Q: The target is a bacterial HIT domain-containing protein, with this sequence: MERHTDCSYCMCGTDNTLVDAFGIPMLDLPASKLILFKEQSHKGRVIVASKQHVDDISCMSEEDAAAFMADVRHVAAALHKAFNPDKINFGAYGDTMHHLHVHIVPKYKDDPFEFGDVFAMNPGRITLEPAQYDEITQAIIDNL

The starting design is a 63-residue minibinder: MSRYEGLPLTPRVREAARAVFAETVNKYAAVEVTEPDGRRYLWFFRRSPDGSELTPLNVEELR

Computed backbone of the complex, before any changes:
């Protein structure tokens, strides 16, 4: 399995220095790595990164793509249970981060943030205290 | 609802968890265990801050 030492997602779980810039590693799932996004304008926003260093889902076998998407589905279901959002958005981009990852973004009608519009990639609005990140992490894991 | 309440934390599950946590620095991990009857489970564990304890949080049967 090829691992790129300059890739935050490849190194996540072994050396978290790079991923620490934007996320808090939560755990590995069967085909992916679950990362809590540090910017929490959308409470519960996470990243599901492939364990494979591939550009996008077209670079995976059908079996591997299905396993990856099963992880995405599993996490989204946990977010519904944990936070009861009005909607969940999914975004797979990576113009500069060429390792497949999906943002899973819970949205709430009564919050001031992009309900009815595209979520901001790096909004820089809300960061939390360590105990608050722990509470969110625990809530998600309790519902996985 | 947590399914952990109905499943025993056997030595097999404990050893699998230790093996997974030996491969990661993360506080949490999912641990897949296949029981002798062929049933597959995904356990979720937390590692204590000093690394000395692994606490099960939840478990789900895989199909």
């Amino acid at each position: 399995m090829e691992r790129h030492t300059d890739c935050s997602y490849c190194m996540c779980g072994t050396d978290n220095t790079l991923v620490d810039a934007f996320g808090i590693p939560m755990l590995d799932l069967p085909a992916s790595k679950l990362i809590l996004f540090k910017e929490q304008s959308h409470k519960g926003r996470v990243i599901v990164a492939s364990k494979q260093h591939v550009d996008d889902i077209s670079c995976m076998s059908e079996e591997d793509a299905a396993a990856f998407m099963a992880d995405v589905r599993h996490v989204a279901a946990a977010l519904h249970k944990a936070f009861n959002p009005d909607k969940i958005n999914f975004g797979a981009y990576g113009d500069t981060m060429h390792h497949l990852h999906v943002h899973i973004v819970p949205k709430y009608k009564d919050d001031p943030f992009e309900f009815g519009d595209v979520f901001a990639m790096n909004p820089g609005r809300i960061t939390l205290e360590p105990a608050q990140y722990d509470e969110i992490t625990q809530a998600i894991i309790d519902n996985l | 609802m947590s399914r952990y309440e109905g499943l025993p934390l056997t030595p097999r599950v404990r050893e699998a968890a230790r093996a997974v946590f030996a491969e990661t620095v993360n506080k949490y991990a999912a641990v897949e265990v296949t029981e002798p009857d062929g049933r597959r489970y995904l356990w979720f564990f937390r590692r204590s801050p000093d690394g000395s304890e692994l606490t099960p949080l939840n478990v789900e049967e895989l199909r």

Where on the target does it sit?

A: It covers a site formed by the target's loop at G13 to N16, the strand from P25 to L29 with P30 just beyond, the helical residue H74, and the C-terminal stretch from D134 to L144. The binder's Y28, F44 and L57 lie against a hydrophobic patch that includes the target's L27, I141 and L144, with hydrogen bonds and a salt bridge around it. Every structure and every effect on binding described here is computed rather than measured.

Q: What does the mutation F44Y do in the binder's second strand?

A: It is predicted to improve binding greatly, and this mutant becomes the running best. Tyrosine keeps phenylalanine's contacts with the target's L27 and L144 and also reaches I141. Elsewhere, the binder's N58 gains hydrogen bonds to the backbone of target I141 and D142, while its A30 loses a backbone hydrogen bond with target D28. A closer fit against the target's C-terminal end may outweigh that loss.

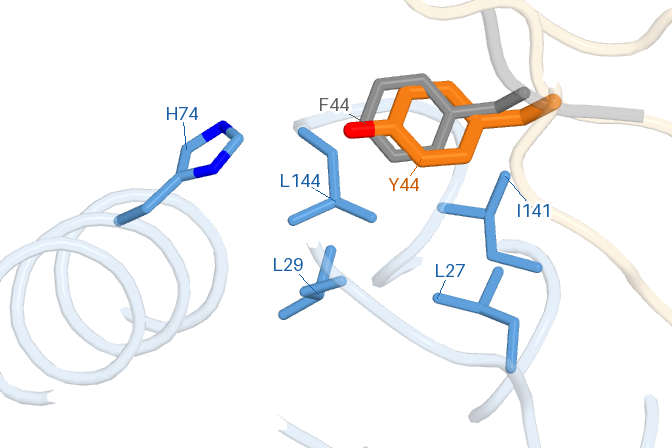
F44Y beside target L27, L29, H74, I141 and L144, with the old side chain gray, the new one orange and target residues blue. In every panel, a dashed line is a polar contact in that particular model; the text counts only contacts that most of the models share.

Q: And N58Y, in the third strand?

A: This mutant is predicted to bind far more weakly and has no reliable pose. Asparagine's small amide hydrogen-bonds to the target backbone at I141 and D142, which a bulky ring probably cannot do from the same place.

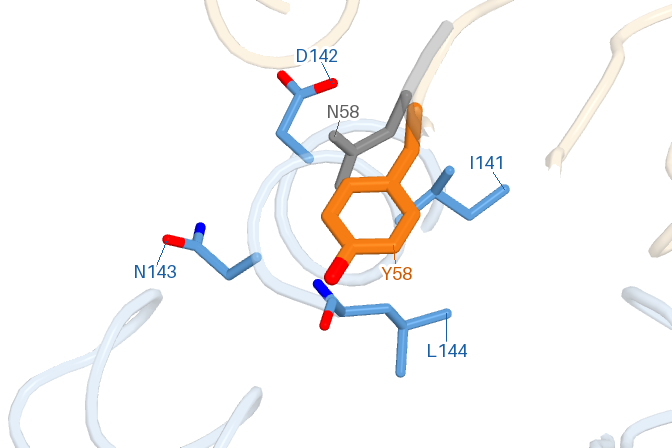
N58Y laid onto the earlier design's pose, with target I141, D142, N143 and L144.

Q: How does the loop mutation V25Y fare?

A: It is expected to reduce affinity sharply. Valine rests against the target's G13 and T14 and makes a backbone hydrogen bond with G13. The mutant cannot be placed with confidence, so it is only an inference that tyrosine is too large for such a close approach.

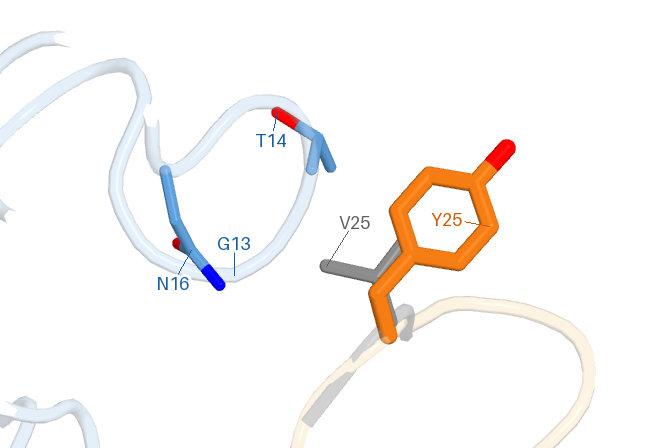
V25Y with target G13, T14 and N16.

Q: What about E60F, in the third strand?

A: That is predicted to be strongly deleterious, leaving no dependable model of the complex. Glutamate forms a hydrogen bond with the target's H74, and phenylalanine has no polar group to replace it, which may explain the drop.

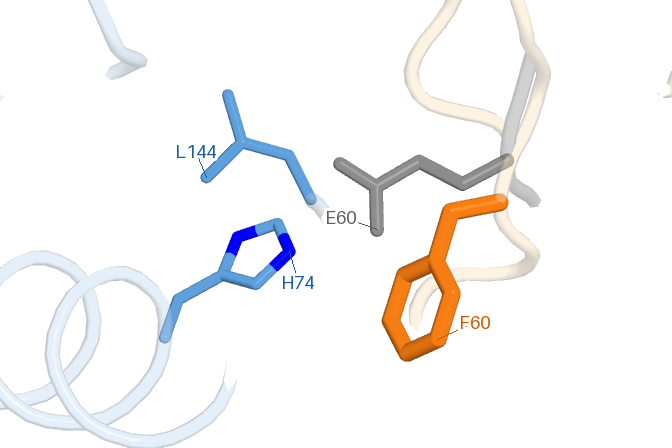
E60F with target H74 and L144.

Q: What happens with L57I, on the same strand?

A: It is predicted to impair binding severely. Leucine lies against Q138 and I141 in the target's helix, whereas the mutant has no convincing placement. Isoleucine is similarly hydrophobic but branches closer to the backbone, so shape seems to matter here.

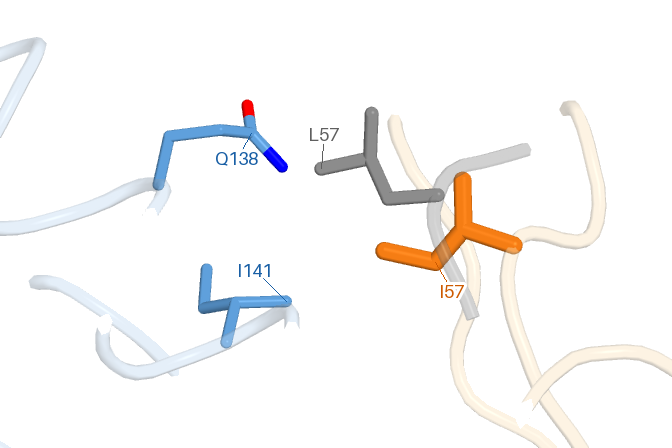
L57I with target Q138 and I141.

Q: And L42F, in the second strand?

A: The mutation is predicted to be neutral, so leucine stays. It only grazes the target's P30, and phenylalanine makes fuller contact, but covering more of that proline apparently adds little.

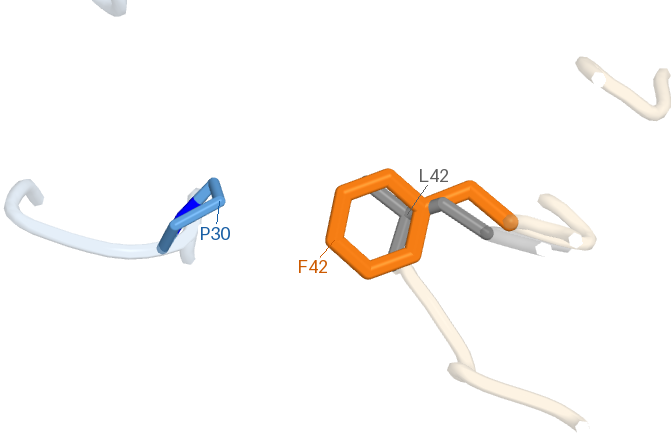
L42F with target P30.

Q: What does Y28M do in the first strand?

A: It is expected to reduce affinity and is not kept. Tyrosine sits against the target's L27, T137 and I141, and methionine gives up T137. The binder's T24, N26, M28 and A30 gain hydrogen bonds with target D28. However, its T24 loses the bond to G13, its K27 the salt bridge with D134, and its Y44 the contact with I141. The new bonds do not seem to repay those losses.

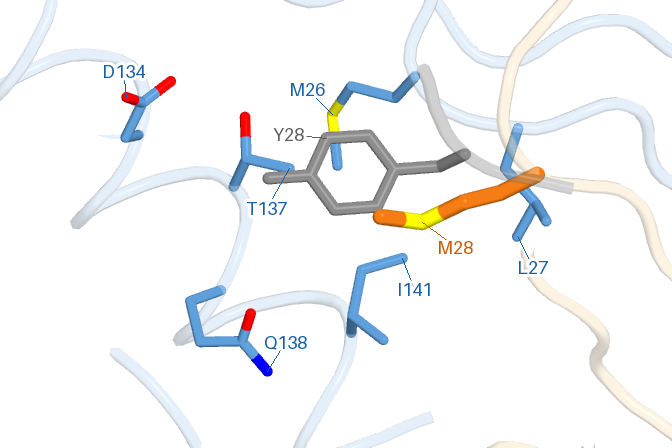
Y28M with target residues including L27, D134, T137 and I141.

Q: And serine there, Y28S?

A: This mutant is predicted to bind much more weakly, and its position on the target is uncertain. Small, polar serine would probably leave bare the surface around target L27 and I141 that the ring covers.

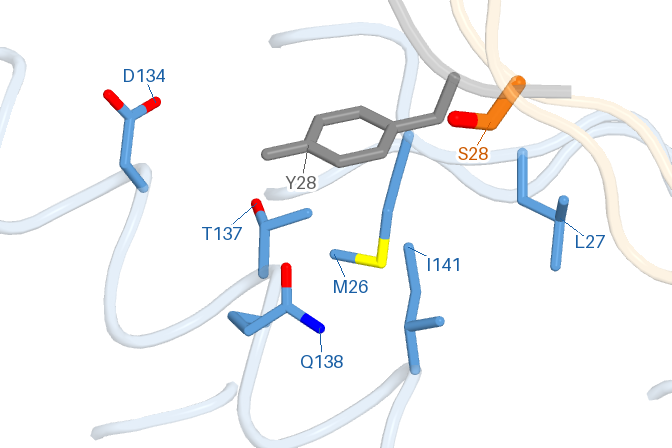
Y28S with target residues including L27, T137 and I141.

Q: How does E60R compare with the running best?

A: It is expected to enhance affinity, and it joins F44Y in the running best. Arginine hydrogen-bonds to the target's H74, as glutamate does, and also lies against it. Histidine can donate or accept a hydrogen bond, so either side chain can partner it. Given the E60F result, the likely advantage is added contact with the polar bond preserved.

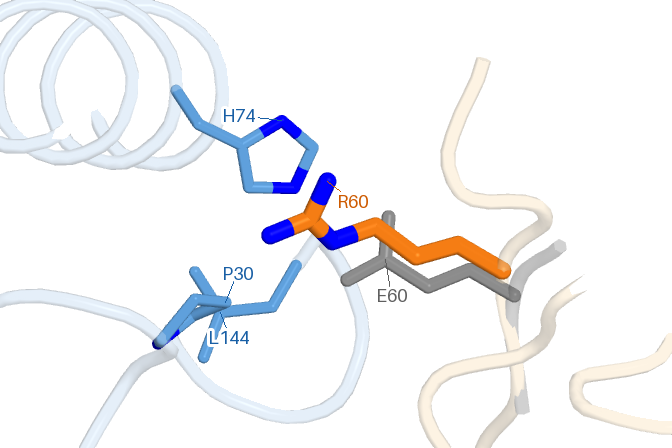
E60R with target P30, H74 and L144.

Q: What about V20A, in the binder's helix?

A: Predicted binding is essentially unchanged, and valine stays. Neither residue makes steady contact with the target, so the shorter side chain takes nothing directly from the interface.

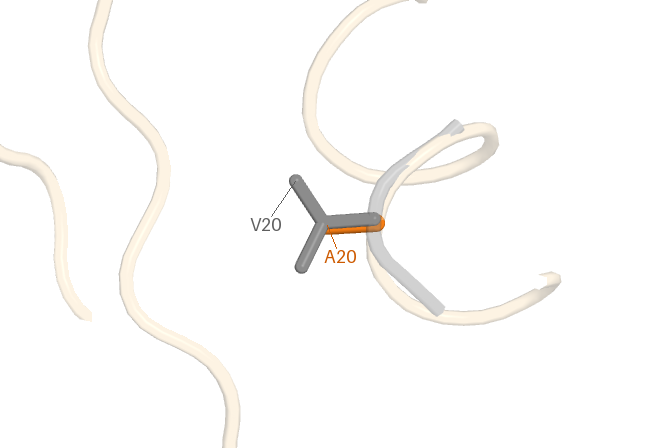
V20A, with no target residue close enough to be drawn.

Q: What comes of combining N26G, L57F and R60L?

A: Together they are predicted to be highly deleterious, with no trustworthy pose. In the running best, the binder's N26 hydrogen-bonds to target N16, L57 meets target I141, and R60 engages target H74. Glycine and leucine lack the polar side chains for those bonds, and phenylalanine may crowd the target's helix, but the blame cannot be assigned to any one mutation.

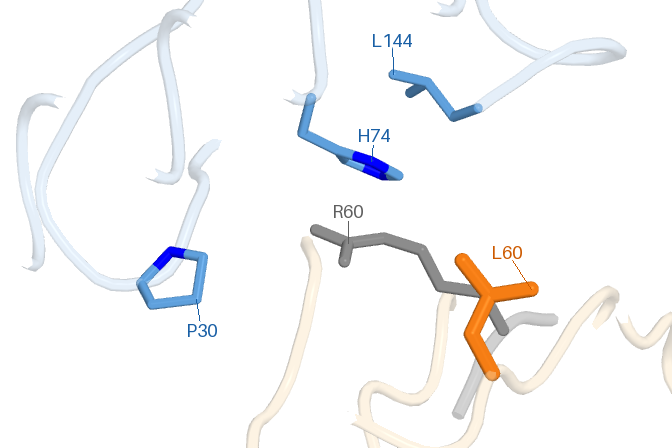
R60L with target P30, H74 and L144.

Q: And V25H, A30G and R60Y together?

A: A large loss of affinity is expected, and the mutant cannot be reliably positioned. It replaces the valine beside target G13 and T14, an alanine that skims target L27 and D28, and the arginine at target H74. Rings might fit poorly at 25 or 60, or glycine might loosen the first strand, but these effects cannot be separated.

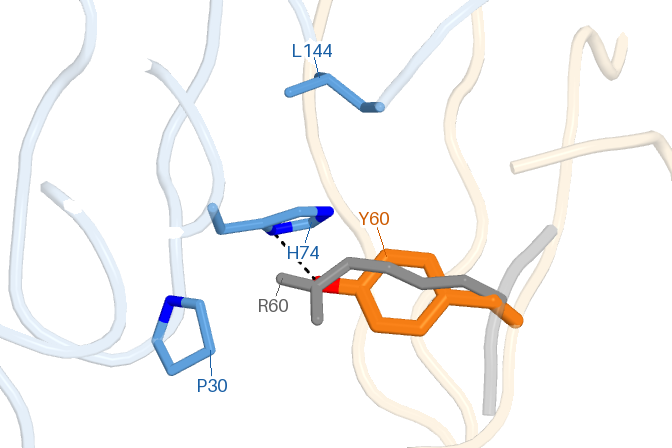
R60Y with target P30, H74 and L144.

Q: What does A30K do by itself?

A: It is predicted to impair binding greatly. Like alanine, lysine only brushes the target's strand, now at D28 and L29, but the binder shifts. Its V25 gains contact with target G13 and N16, and its N26 with P25, while its Y28 leaves L27 and I141 and its L42 leaves P30. Making room for a long, charged side chain seems to pull the binder off the hydrophobic patch.

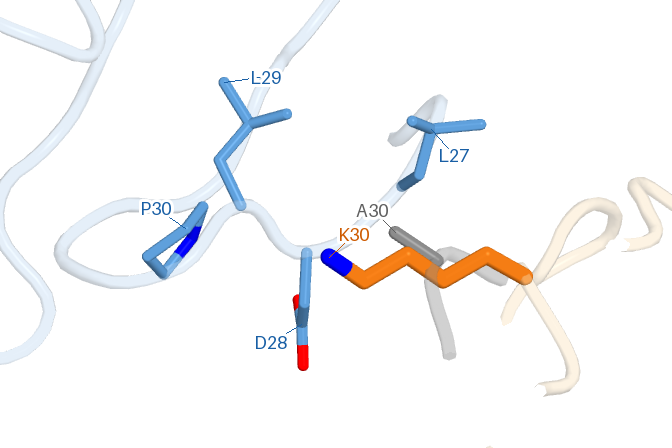
A30K with target L27, D28, L29 and P30.

Q: How about R3F, near the binder's N-terminus?

A: This one is predicted to be neutral and is not carried forward. Arginine has only a glancing contact with the target's D142, and phenylalanine has no steady contact. The hydrogen bond to target Q138 passes from the binder's R46 to its Y28, possibly an even trade.

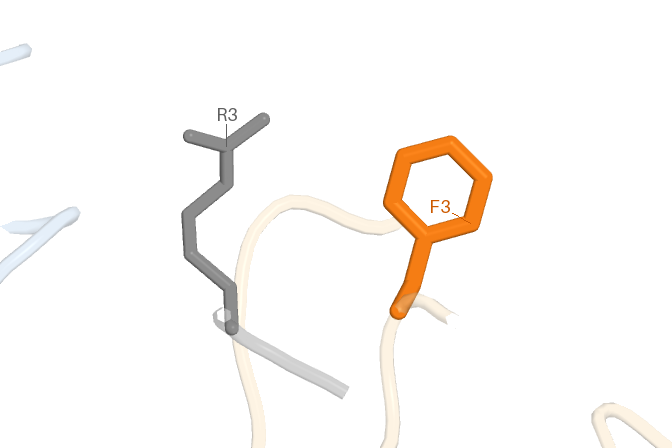
R3F, with the old binder laid onto the new pose and no target residue near enough to draw.

Q: What is the result of E5K, V31A and P49A together?

A: The combination is predicted to be beneficial, and all three enter the running best. Unlike glutamate, lysine at loop position 5 just reaches the target's D142. Positions 31, in the first strand, and 49, in a loop, make no steady target contact before or after. A positive charge near an aspartate could help, as could subtle changes in the binder's fold, but the contacts explain little and no single mutation can be credited.

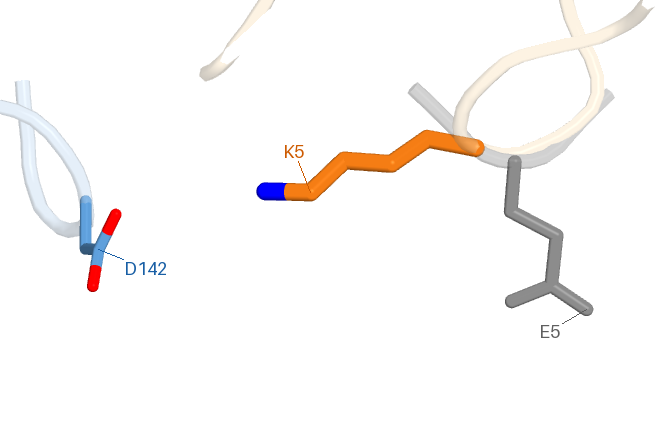
E5K with target D142.

Q: What does Y28M do on this running best?

A: Here it is predicted to be neutral, and tyrosine stays. Methionine retains the target's L27, T137 and I141 and adds M26, while the binder's Y44 trades its contact with I141 for a hydrogen bond to the backbone of L144. Keeping T137 may be part of why this mutant fares differently from the earlier Y28M. The effect of a mutation can depend on the rest of the design.

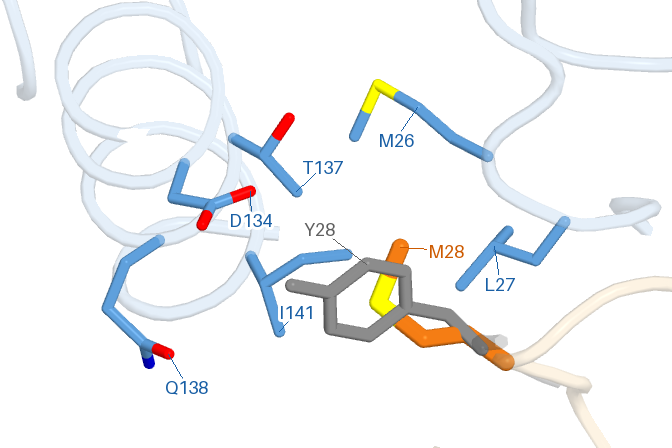
Y28M with target residues including M26, L27, T137 and I141.

Q: And Y28F?

A: Affinity is expected to stay about the same, so the running best stands. Phenylalanine covers the target's L27, T137 and I141 just as tyrosine does, suggesting that hydrophobic bulk matters here more than the hydroxyl.

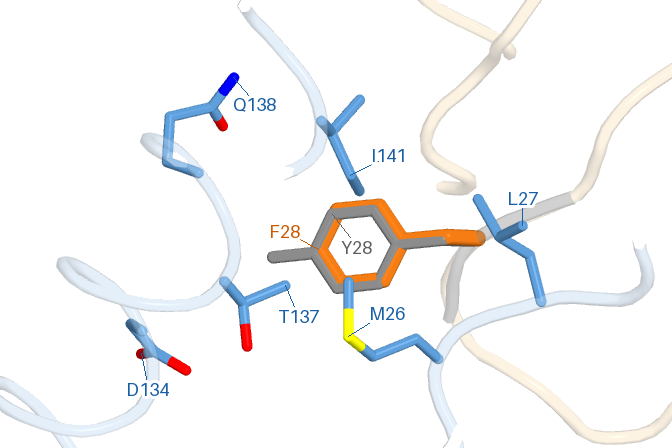
Y28F with target residues including L27, T137 and I141.

Q: How does the loop mutation N26H fare?

A: The mutant is predicted to bind more weakly. Asparagine's hydrogen bond to target N16 disappears, while histidine touches G13, P25, M26 and L27 and hydrogen-bonds to D28 on the target. The broader contact appears to be worth less than the original, well-placed bond.

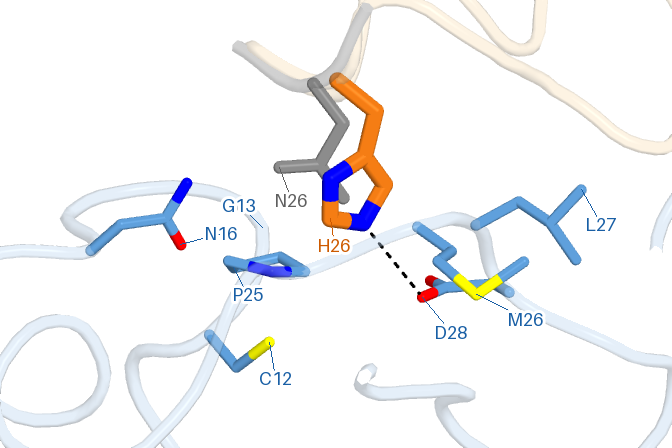
N26H with target residues including G13, N16, P25, M26, L27 and D28.

Q: What about K5E, E23D and N26F together?

A: They are predicted to impair binding and are not kept. Position 5 loses its light touch on target D142, and helix position 23 still skims target G13 and T14. Phenylalanine gives up the N16 bond and spreads over the target's G13, P25 to D28, and K33. The binder's Y28 and A30 gain backbone bonds with target D28, but its T24 loses the bond to G13, its Y28 leaves T137, and its V25 leans on G13 instead of T14. The pattern resembles N26H, though the three mutations are not isolated here.

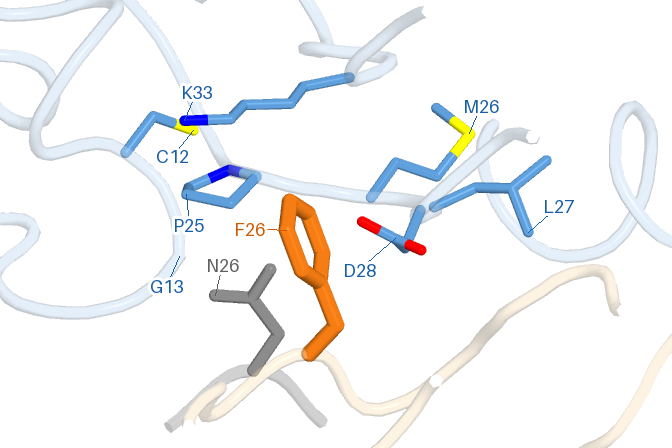
N26F with target residues including G13, P25, M26, L27, D28 and K33.

Q: Which design is best overall?

A: The one carrying E5K, V31A, F44Y, P49A and E60R. It is predicted to bind far more tightly than the start, with a confidently modelled interface. Its sequence is: MSRYKGLPLTPRVREAARAVFAETVNKYAAAEVTEPDGRRYLWYFRRSADGSELTPLNVRELR

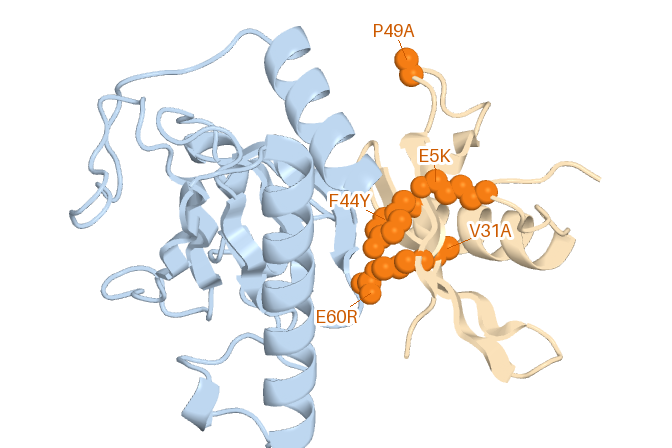
The whole final complex, with the target pale blue, the binder pale orange and the side chains that differ from the start as orange spheres.

Q: What does this target want from a binder?

A: The predictions favor a well-fitted hydrophobic center over the target's L27, T137, I141 and L144. On the binder, that means tyrosine at 44, leucine at 57 and an aromatic ring at 28, where methionine serves in only one of two backgrounds.

Around that center they favor specific polar partners: asparagine at 26 for target N16, asparagine at 58 for the target's C-terminal backbone, and arginine at 60 for target H74. The binder's T24 and V25 hold the backbone of target G13. Lysine at 5 and alanines at 31 and 49 are favored as a group, while positions 3, 20 and 42 tolerate the mutations tried.

The predictions argue against tyrosine at 25 or 58, serine at 28, lysine at 30, isoleucine at 57 and phenylalanine at 60, and against trading the hydrogen bond to target N16 for a ring that touches more surface.